Side-chain replacements in a nanobody against a clostridial 4Fe-4S ferredoxin-type domain-containing protein

Target, a 4Fe-4S ferredoxin-type domain-containing protein from unclassified Clostridium: MSKSKQKSYGDAKVICPYYDSQETVQINCAPAVYDSSGLRVVFRSKVKKDEHMRSFCTSYCWKGCPLAQLHDDA

Starting nanobody, numbered sequentially like the target: QVQLVESGGGLVQAGGSLRLSCAASGSLSSHYEIGWYRQAPGKQRELVAVINSKGNTNYADSVEGRSTISSDNAKNTVYLQLSSLKPEDTAVYYCNARSYSEDSPTLEDDYWGQGTQVTVSS

Modelled complex:
């Protein structure tokens, strides 16, 4: 299912270099394990997923993300 | 409608220290981050340090180990302590506030101060 992209003033710029895409309750990231295709986290709610994104994926504080820390160059 | 006022810049000898302050007035959302950036003549503006509303921080490699960003939520003020200053730290330092939507991970507003000059002499 393709994501619908909506442009508006103040749209989030993704900062984390390992971010790939999001869905309603999950975030997909670059793989951190040899010979794997991806890394994803599924949240219990949209609210929790959005909170994670504000704290890390769309934040210059992205290095604090546990998923980013799985990558050697984080 | 957030205003940022920087202070604490000036002329400092190499090896010295400075504390920069960024006072925010107005209303930030419950999700925000405040950062310090700097721009030397002929260079692009670069991140120095950032702290978000959850207390996460990040530092540029060039100041790692000799800088500390912290916040005083009661005063709506963020501090950048710089130590072991070098002539290459000479720049205009800007405070930035990024305020996020309550309903999405989208940045709603991006505020900048006017900047404060830091000059490090040899």
């Amino acid at each position: 299912m393709s994501k619908s992209k909506q442009k508006s003033y103040g749209d989030a710029k993704v900062i984390c270099p390992y971010y790939d895409s999001q869905e309603t309750v999950q975030i997909n990231c670059a793989p951190a394990v040899y010979d794997s295709s991806g890394l994803r986290v599924v949240f219990r709610s949209k609210v929790k997923k959005d909170e994670h994104m504000r704290s890390f994926c769309t934040s210059y504080c992205w290095k604090g993300c546990p998923l980013a820390q799985l990558h050697d160059d984080a | 409608q957030v205003q940022l006022v920087e202070s604490g810049g000036g002329l400092v000898q190499a090896g010295g220290s400075l504390r920069l302050s960024c006072a925010a007035s107005g209303s930030l959302s419950s999700h925000y981050e405040i950062g310090w950036y700097r721009q030397a003549p002929g260079k692009q503006r670069e991140l120095v340090a950032v702290i978000n509303s959850k207390g996460n921080t990040n530092y540029a490699d060039s100041v790692e180990g000799r800088s500390t960003i912290s916040s005083d939520n009661a005063k709506n003020t963020v501090y950048l302590q710089l130590s072991s200053l070098k002539p290459e730290d000479t720049a205009v330092y800007y405070c930035n506030a990024r305020s996020y939507s309550e309903d999405s991970p989208t940045l709603e507003d991006d505020y900048w101060g006017q900047g404060t000059q830091v000059t490090v002499s040899s």

All structures described here, and all gains, losses and ties in binding, were computed rather than measured.

1. The first variant was S104→H/E108→S, in CDR3. The S104 backbone hydrogen-bonded to target R54, while E108 had no stable partner. For predicted binding, the pair was strongly detrimental, and the starting design remained the parent sequence. No reliable complex emerged, so contacts could not explain the loss.

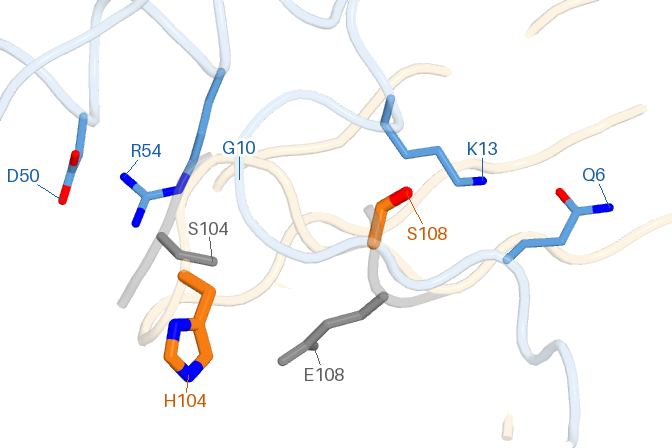
S104→H/E108→S near target K13, D50 and R54, with old side chains gray, new ones orange and target residues blue. Dashes in these pictures mark polar contacts in a single prediction; the text follows the consensus of the predictions, so the two can differ.

2. H31→N/N58→L altered a CDR1 histidine that lay against and hydrogen-bonded to target R54, and a CDR2 asparagine that bonded to the target Y60 backbone and touched target K63. All told, this variant was predicted to bind far more weakly. It could not be placed with confidence, and either replacement may have been responsible.

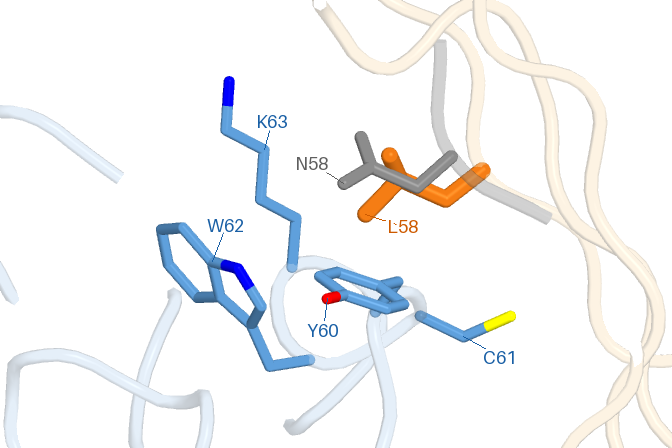
N58→L beside target Y60, C61 and K63.

3. L107→I/D110→E changed two peripheral CDR3 residues: L107 grazed target Y9, and D110 made no lasting contact. In the parent sequence, the pair seemed inconsequential for modelled binding and was not kept. I107 brushed target Q6 and T58, and E110 target K3 and S4, probably too lightly to matter. Binder R98 lost its hydrogen bond to the target T58 backbone without evident cost.

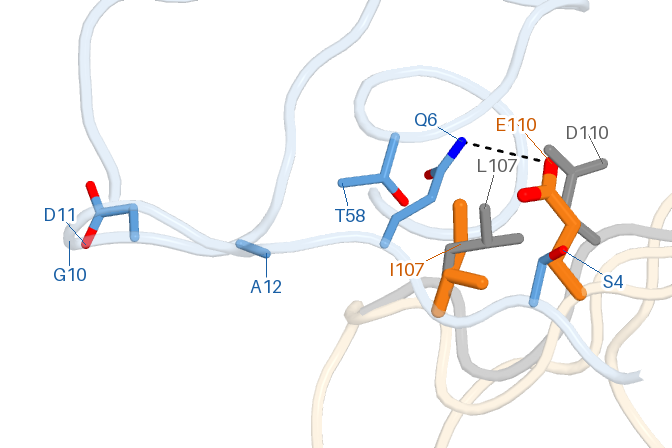
L107→I/D110→E with target S4, Q6 and T58.

4. H31→Y alone replaced the histidine bonded to target R54. When introduced into this binder, it severely impaired predicted binding. No dependable pose was found, though the larger ring may have fitted poorly beside the arginine.

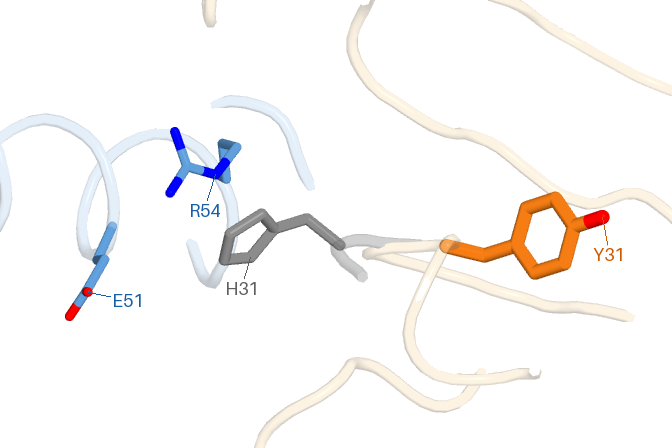
H31→Y near target E51 and R54.

5. Y100→M/D109→E replaced a CDR3 tyrosine that rested on target R54 and T58 and bonded to the latter's backbone, plus an aspartate without steady contacts. The pair pushed computed binding sharply downward. The binding mode was unresolved; losing the ring was the likelier cause, though it was not tested alone.

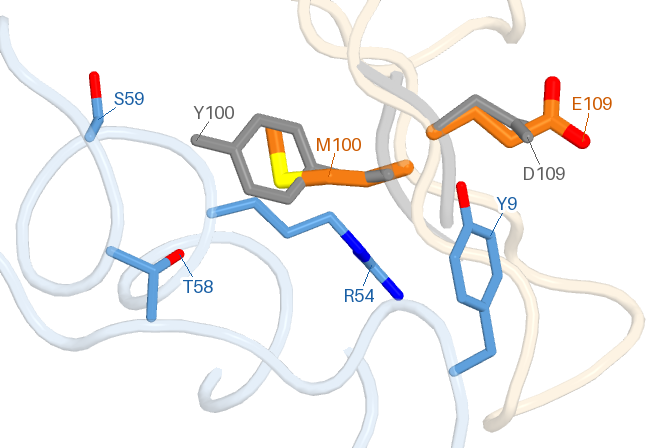
Y100→M/D109→E laid onto the parent's pose, with target Y9, R54 and T58.

6. K54→Y/S101→D changed a CDR2 lysine that only skimmed target E51 and S55, and a CDR3 serine whose backbone bonded to target R54. For predicted binding, the pair was beneficial, and this variant became the parent sequence. Y54 packed against target E51, R54 and S55 and hydrogen-bonded to the arginine, while D101 kept the backbone bond. Binder N52 gained a bond to target S59, and binder P105 lost one to target T58. Fuller coverage of the target helix plausibly helped, but so might the negative charge of D101 near the arginine.

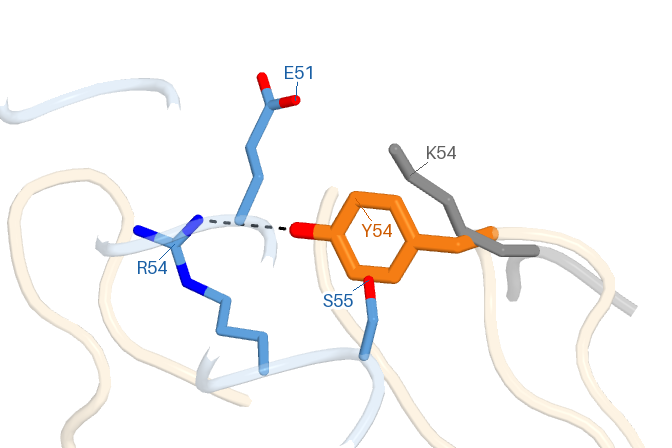
K54→Y beside target E51, R54 and S55.

7. In T57→I/N58→E, the old threonine grazed target C61, while the asparagine packed on it and bonded to the target Y60 backbone. Overall, the variant was expected to bind no differently and was set aside. I57 remained marginal, and E58 lay against target C61 and K63, where attraction to the lysine may have offset the lost hydrogen bond.

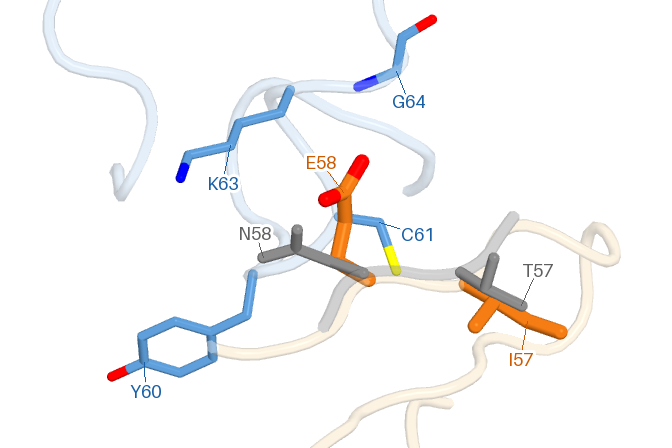
T57→I/N58→E with target Y60, C61 and K63.

8. Y54→W/Y100→P replaced two tyrosines that both packed on target R54. Placed in the parent sequence, the pair appeared highly unfavorable to modelled binding. The binder shifted: W54 still covered target R54 and S55, now bonding to the serine, but P100 hardly reached the arginine. Binder D103 and S104 lost their backbone bonds, suggesting that proline distorted CDR3.

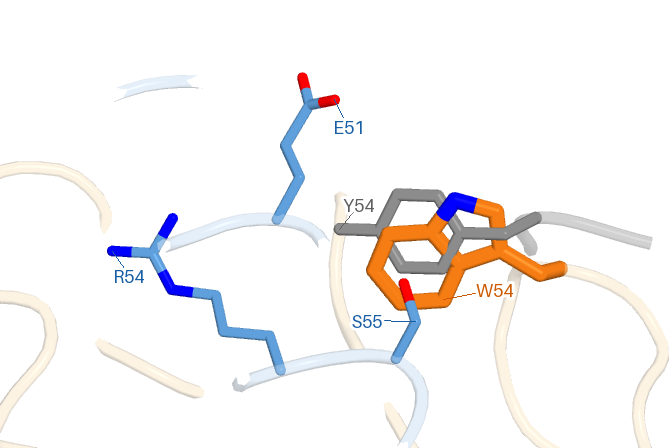
Y54→W near target E51, R54 and S55.

9. S104→R replaced the serine whose backbone bonded to target R54. On introduction, it impaired predicted binding. R104 merely brushed that residue, and binder D103 lost its backbone bond to target K46. A bulky cation probably disturbed the loop beside these basic residues.

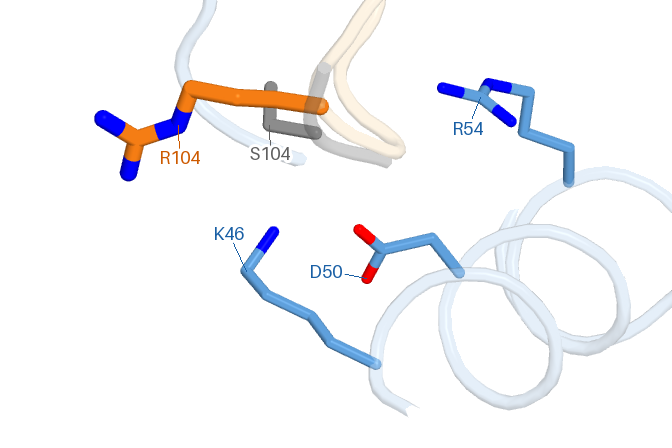
S104→R with target K46, D50 and R54.

10. N56→Q lengthened a CDR2 amide resting on target F56 and C61. It moved computed binding essentially nowhere and was not retained. Q56 kept both contacts, suggesting room for an extra methylene, although binder L47 no longer packed on target Y60.

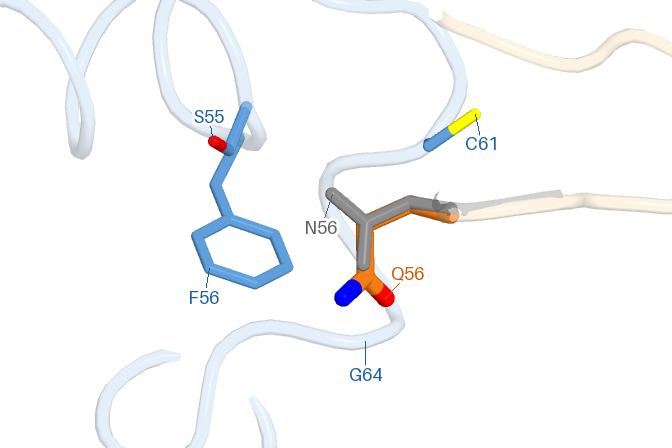
N56→Q beside target F56 and C61.

11. N52→I/R98→S removed two polar contacts: N52 bonded to target S59 and the target S55 backbone, while R98 bonded to the target T58 backbone and lay against target Y60. For predicted binding, this was very detrimental. No credible complex formed, leaving the role of each replacement unresolved.

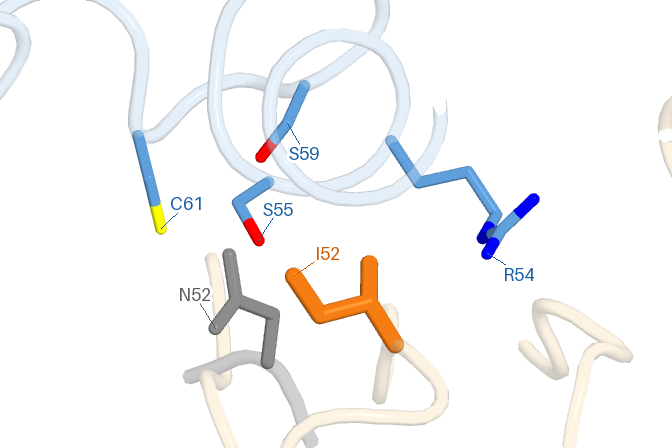
N52→I near target S55, S59 and C61.

12. R98→V/D103→H changed the same arginine, at target T58 and Y60, and the aspartate whose backbone bonded to target K46. Altogether, the variant was predicted to bind much more weakly. Neither new residue held a contact, and binder D101 and S104 lost their bonds to target R54. Valine was presumably too short to reach, and either replacement could have unsettled CDR3.

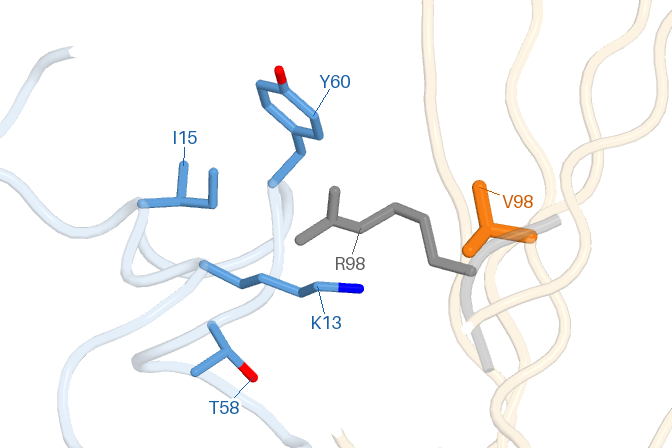
R98→V with target K13, T58 and Y60.

13. Y100→F removed the hydroxyl from the residue that packed on target R54 and T58 and bonded to the latter's backbone. It seemed favorable to modelled binding and joined K54→Y/S101→D in the parent sequence. F100 kept the packing without the hydrogen bond. The ring was apparently what mattered, and the bond may not have repaid the cost of stripping water from the hydroxyl.

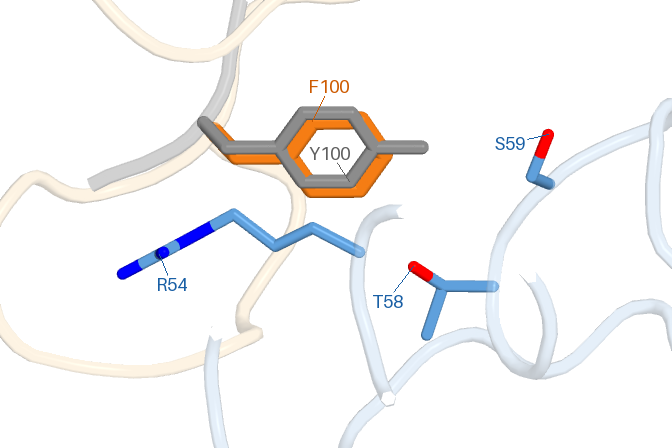
Y100→F beside target R54, T58 and S59.

14. H31→L/R98→V put aliphatic side chains in place of the histidine on target R54 and the arginine at target T58 and Y60. In this binder, the pair impaired predicted binding. Neither new residue engaged the target, the pose moved, and binder D101 and E102 lost their bonds to target R54. Binder Y32 formed bonds to the backbone of target R54 and T58, perhaps compensating in part.

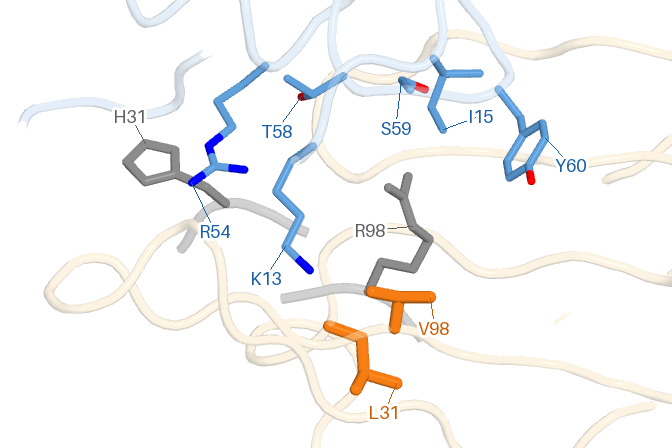
H31→L/R98→V with target R54, T58 and Y60.

15. Y54→F/F100→M changed the tyrosine hydrogen-bonded to target R54 and the ring spanning target R54 and T58. The pair drove computed binding steeply downward. In a shifted pose, F54 kept its packing but had no hydrogen bond, M100 lost target T58, and binder D103 and S104 lost their backbone bonds. The missing hydroxyl, the more flexible methionine or both could have been responsible.

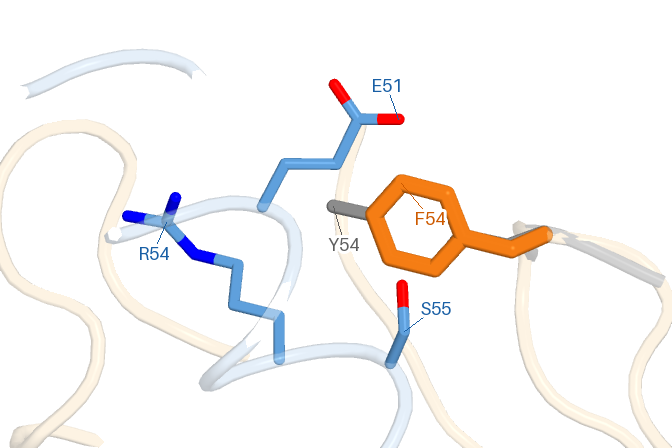
Y54→F with target E51, R54 and S55, the parent laid onto the variant's pose.

16. N56→D/N58→M replaced two asparagines on target C61, the first also touching target F56 and the second bonding to the target Y60 backbone. For predicted binding, the effect was severely detrimental. D56 retained only target C61, while M58 packed on target Y60 and C61. Binder N52 and Y54 lost their hydrogen bonds, suggesting that the disturbance spread through CDR2.

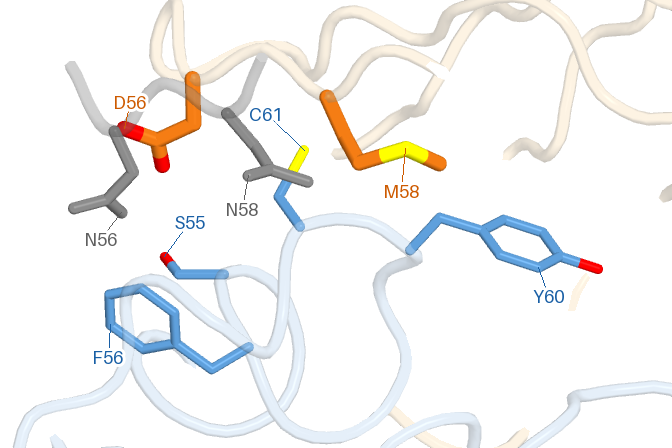
N56→D/N58→M near target F56, Y60 and C61.

17. F100→Y/E102→Y restored the hydroxyl to the ring on target R54 and T58, and replaced a glutamate whose backbone bonded to that arginine. All told, the variant was expected to bind more weakly. The binder moved, with Y102 packing on target G10, D50, M53, R54 and T58 and bonding to the first two. Y100 traded its packing for a bond to the target R54 backbone, and binder Y54, D101 and D103 lost hydrogen bonds. The new contacts apparently did not make up for those displaced.

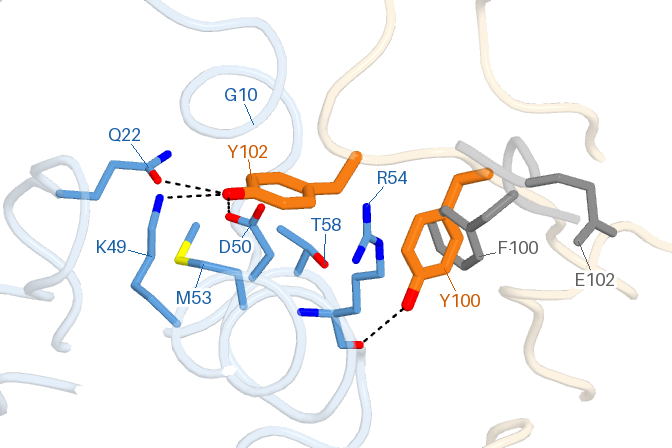
F100→Y/E102→Y with target G10, D50, R54 and T58, the parent laid onto the variant's pose.

18. S104→N modestly enlarged the serine bonded through its backbone to target R54. In the parent sequence, it appeared unfavorable to modelled binding. N104 only grazed the arginine, and binder Y54 lost its bond there too. Since neutral asparagine cost the same backbone bond as arginine had, size seemed a better explanation than charge.

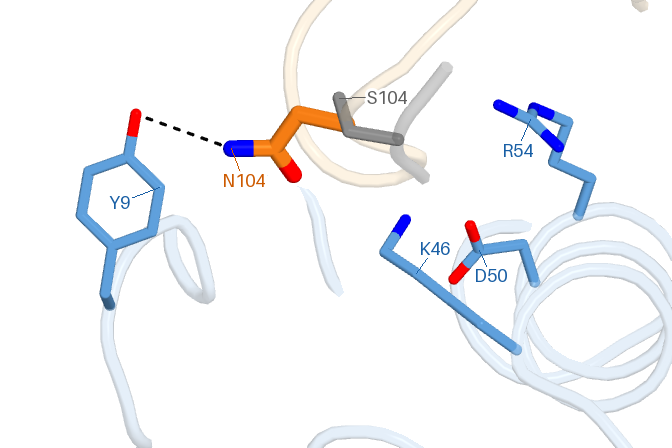
S104→N near target K46, D50 and R54.

19. H31→Y/F100→Y placed tyrosines at two positions that packed on target R54. When introduced together, they greatly impaired predicted binding. There was no trustworthy pose to interpret, but single replacements had already disfavored tyrosine at each position.

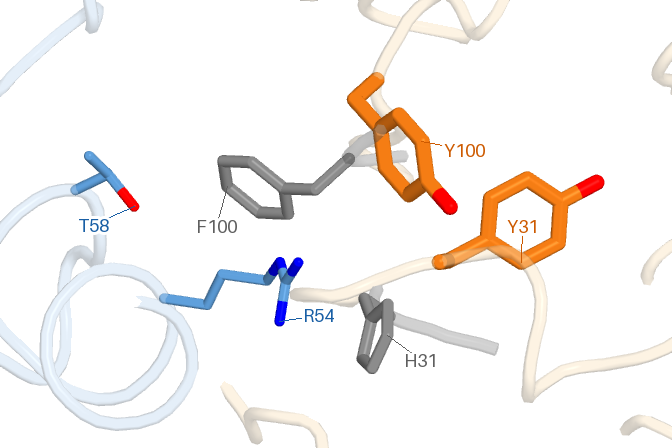
H31→Y/F100→Y laid onto the parent's pose, with target R54 and T58.

The best design was variant 13, carrying K54→Y/Y100→F/S101→D. It was predicted to bind better than the starting nanobody, with moderate confidence in its interface.

Final sequence: QVQLVESGGGLVQAGGSLRLSCAASGSLSSHYEIGWYRQAPGKQRELVAVINSYGNTNYADSVEGRSTISSDNAKNTVYLQLSSLKPEDTAVYYCNARSFDEDSPTLEDDYWGQGTQVTVSS

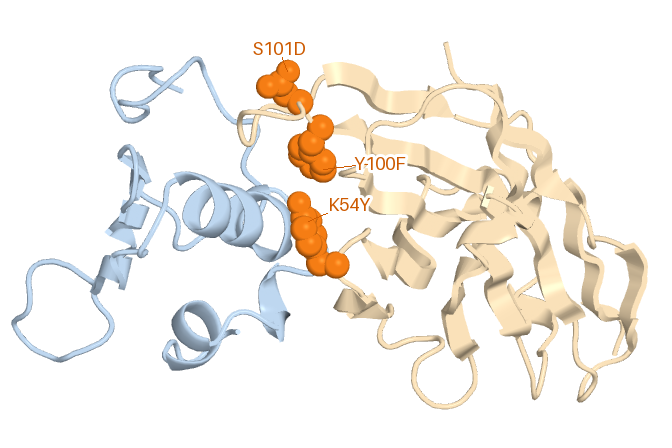
The final complex, with the target pale blue, the binder pale orange and the side chains from K54→Y/Y100→F/S101→D as orange spheres.

The predictions favored a binder that surrounds target R54, with histidine at binder position 31, tyrosine at 54, phenylalanine at 100, and backbone hydrogen bonds from 101, 102 and a small serine at 104. Aspartate at 101 arrived with the tyrosine at 54, so their benefits were not separated. Along target S55 to C61, the favored design used binder E33, N52 and N58 for hydrogen bonds, L47 and V50 for nonpolar packing, and the long R98 to reach target T58 and Y60. Glutamine at binder position 56, T57→I/N58→E and conservative replacements at 107 and 110 were tolerated.

The predictions disfavored larger residues at binder position 104 and tyrosine at 31. On the evidence of paired replacements only, they also disfavored a nonaromatic residue at 100, a short one at 98, isoleucine at 52, tyrosine at 102, and N56→D/N58→M.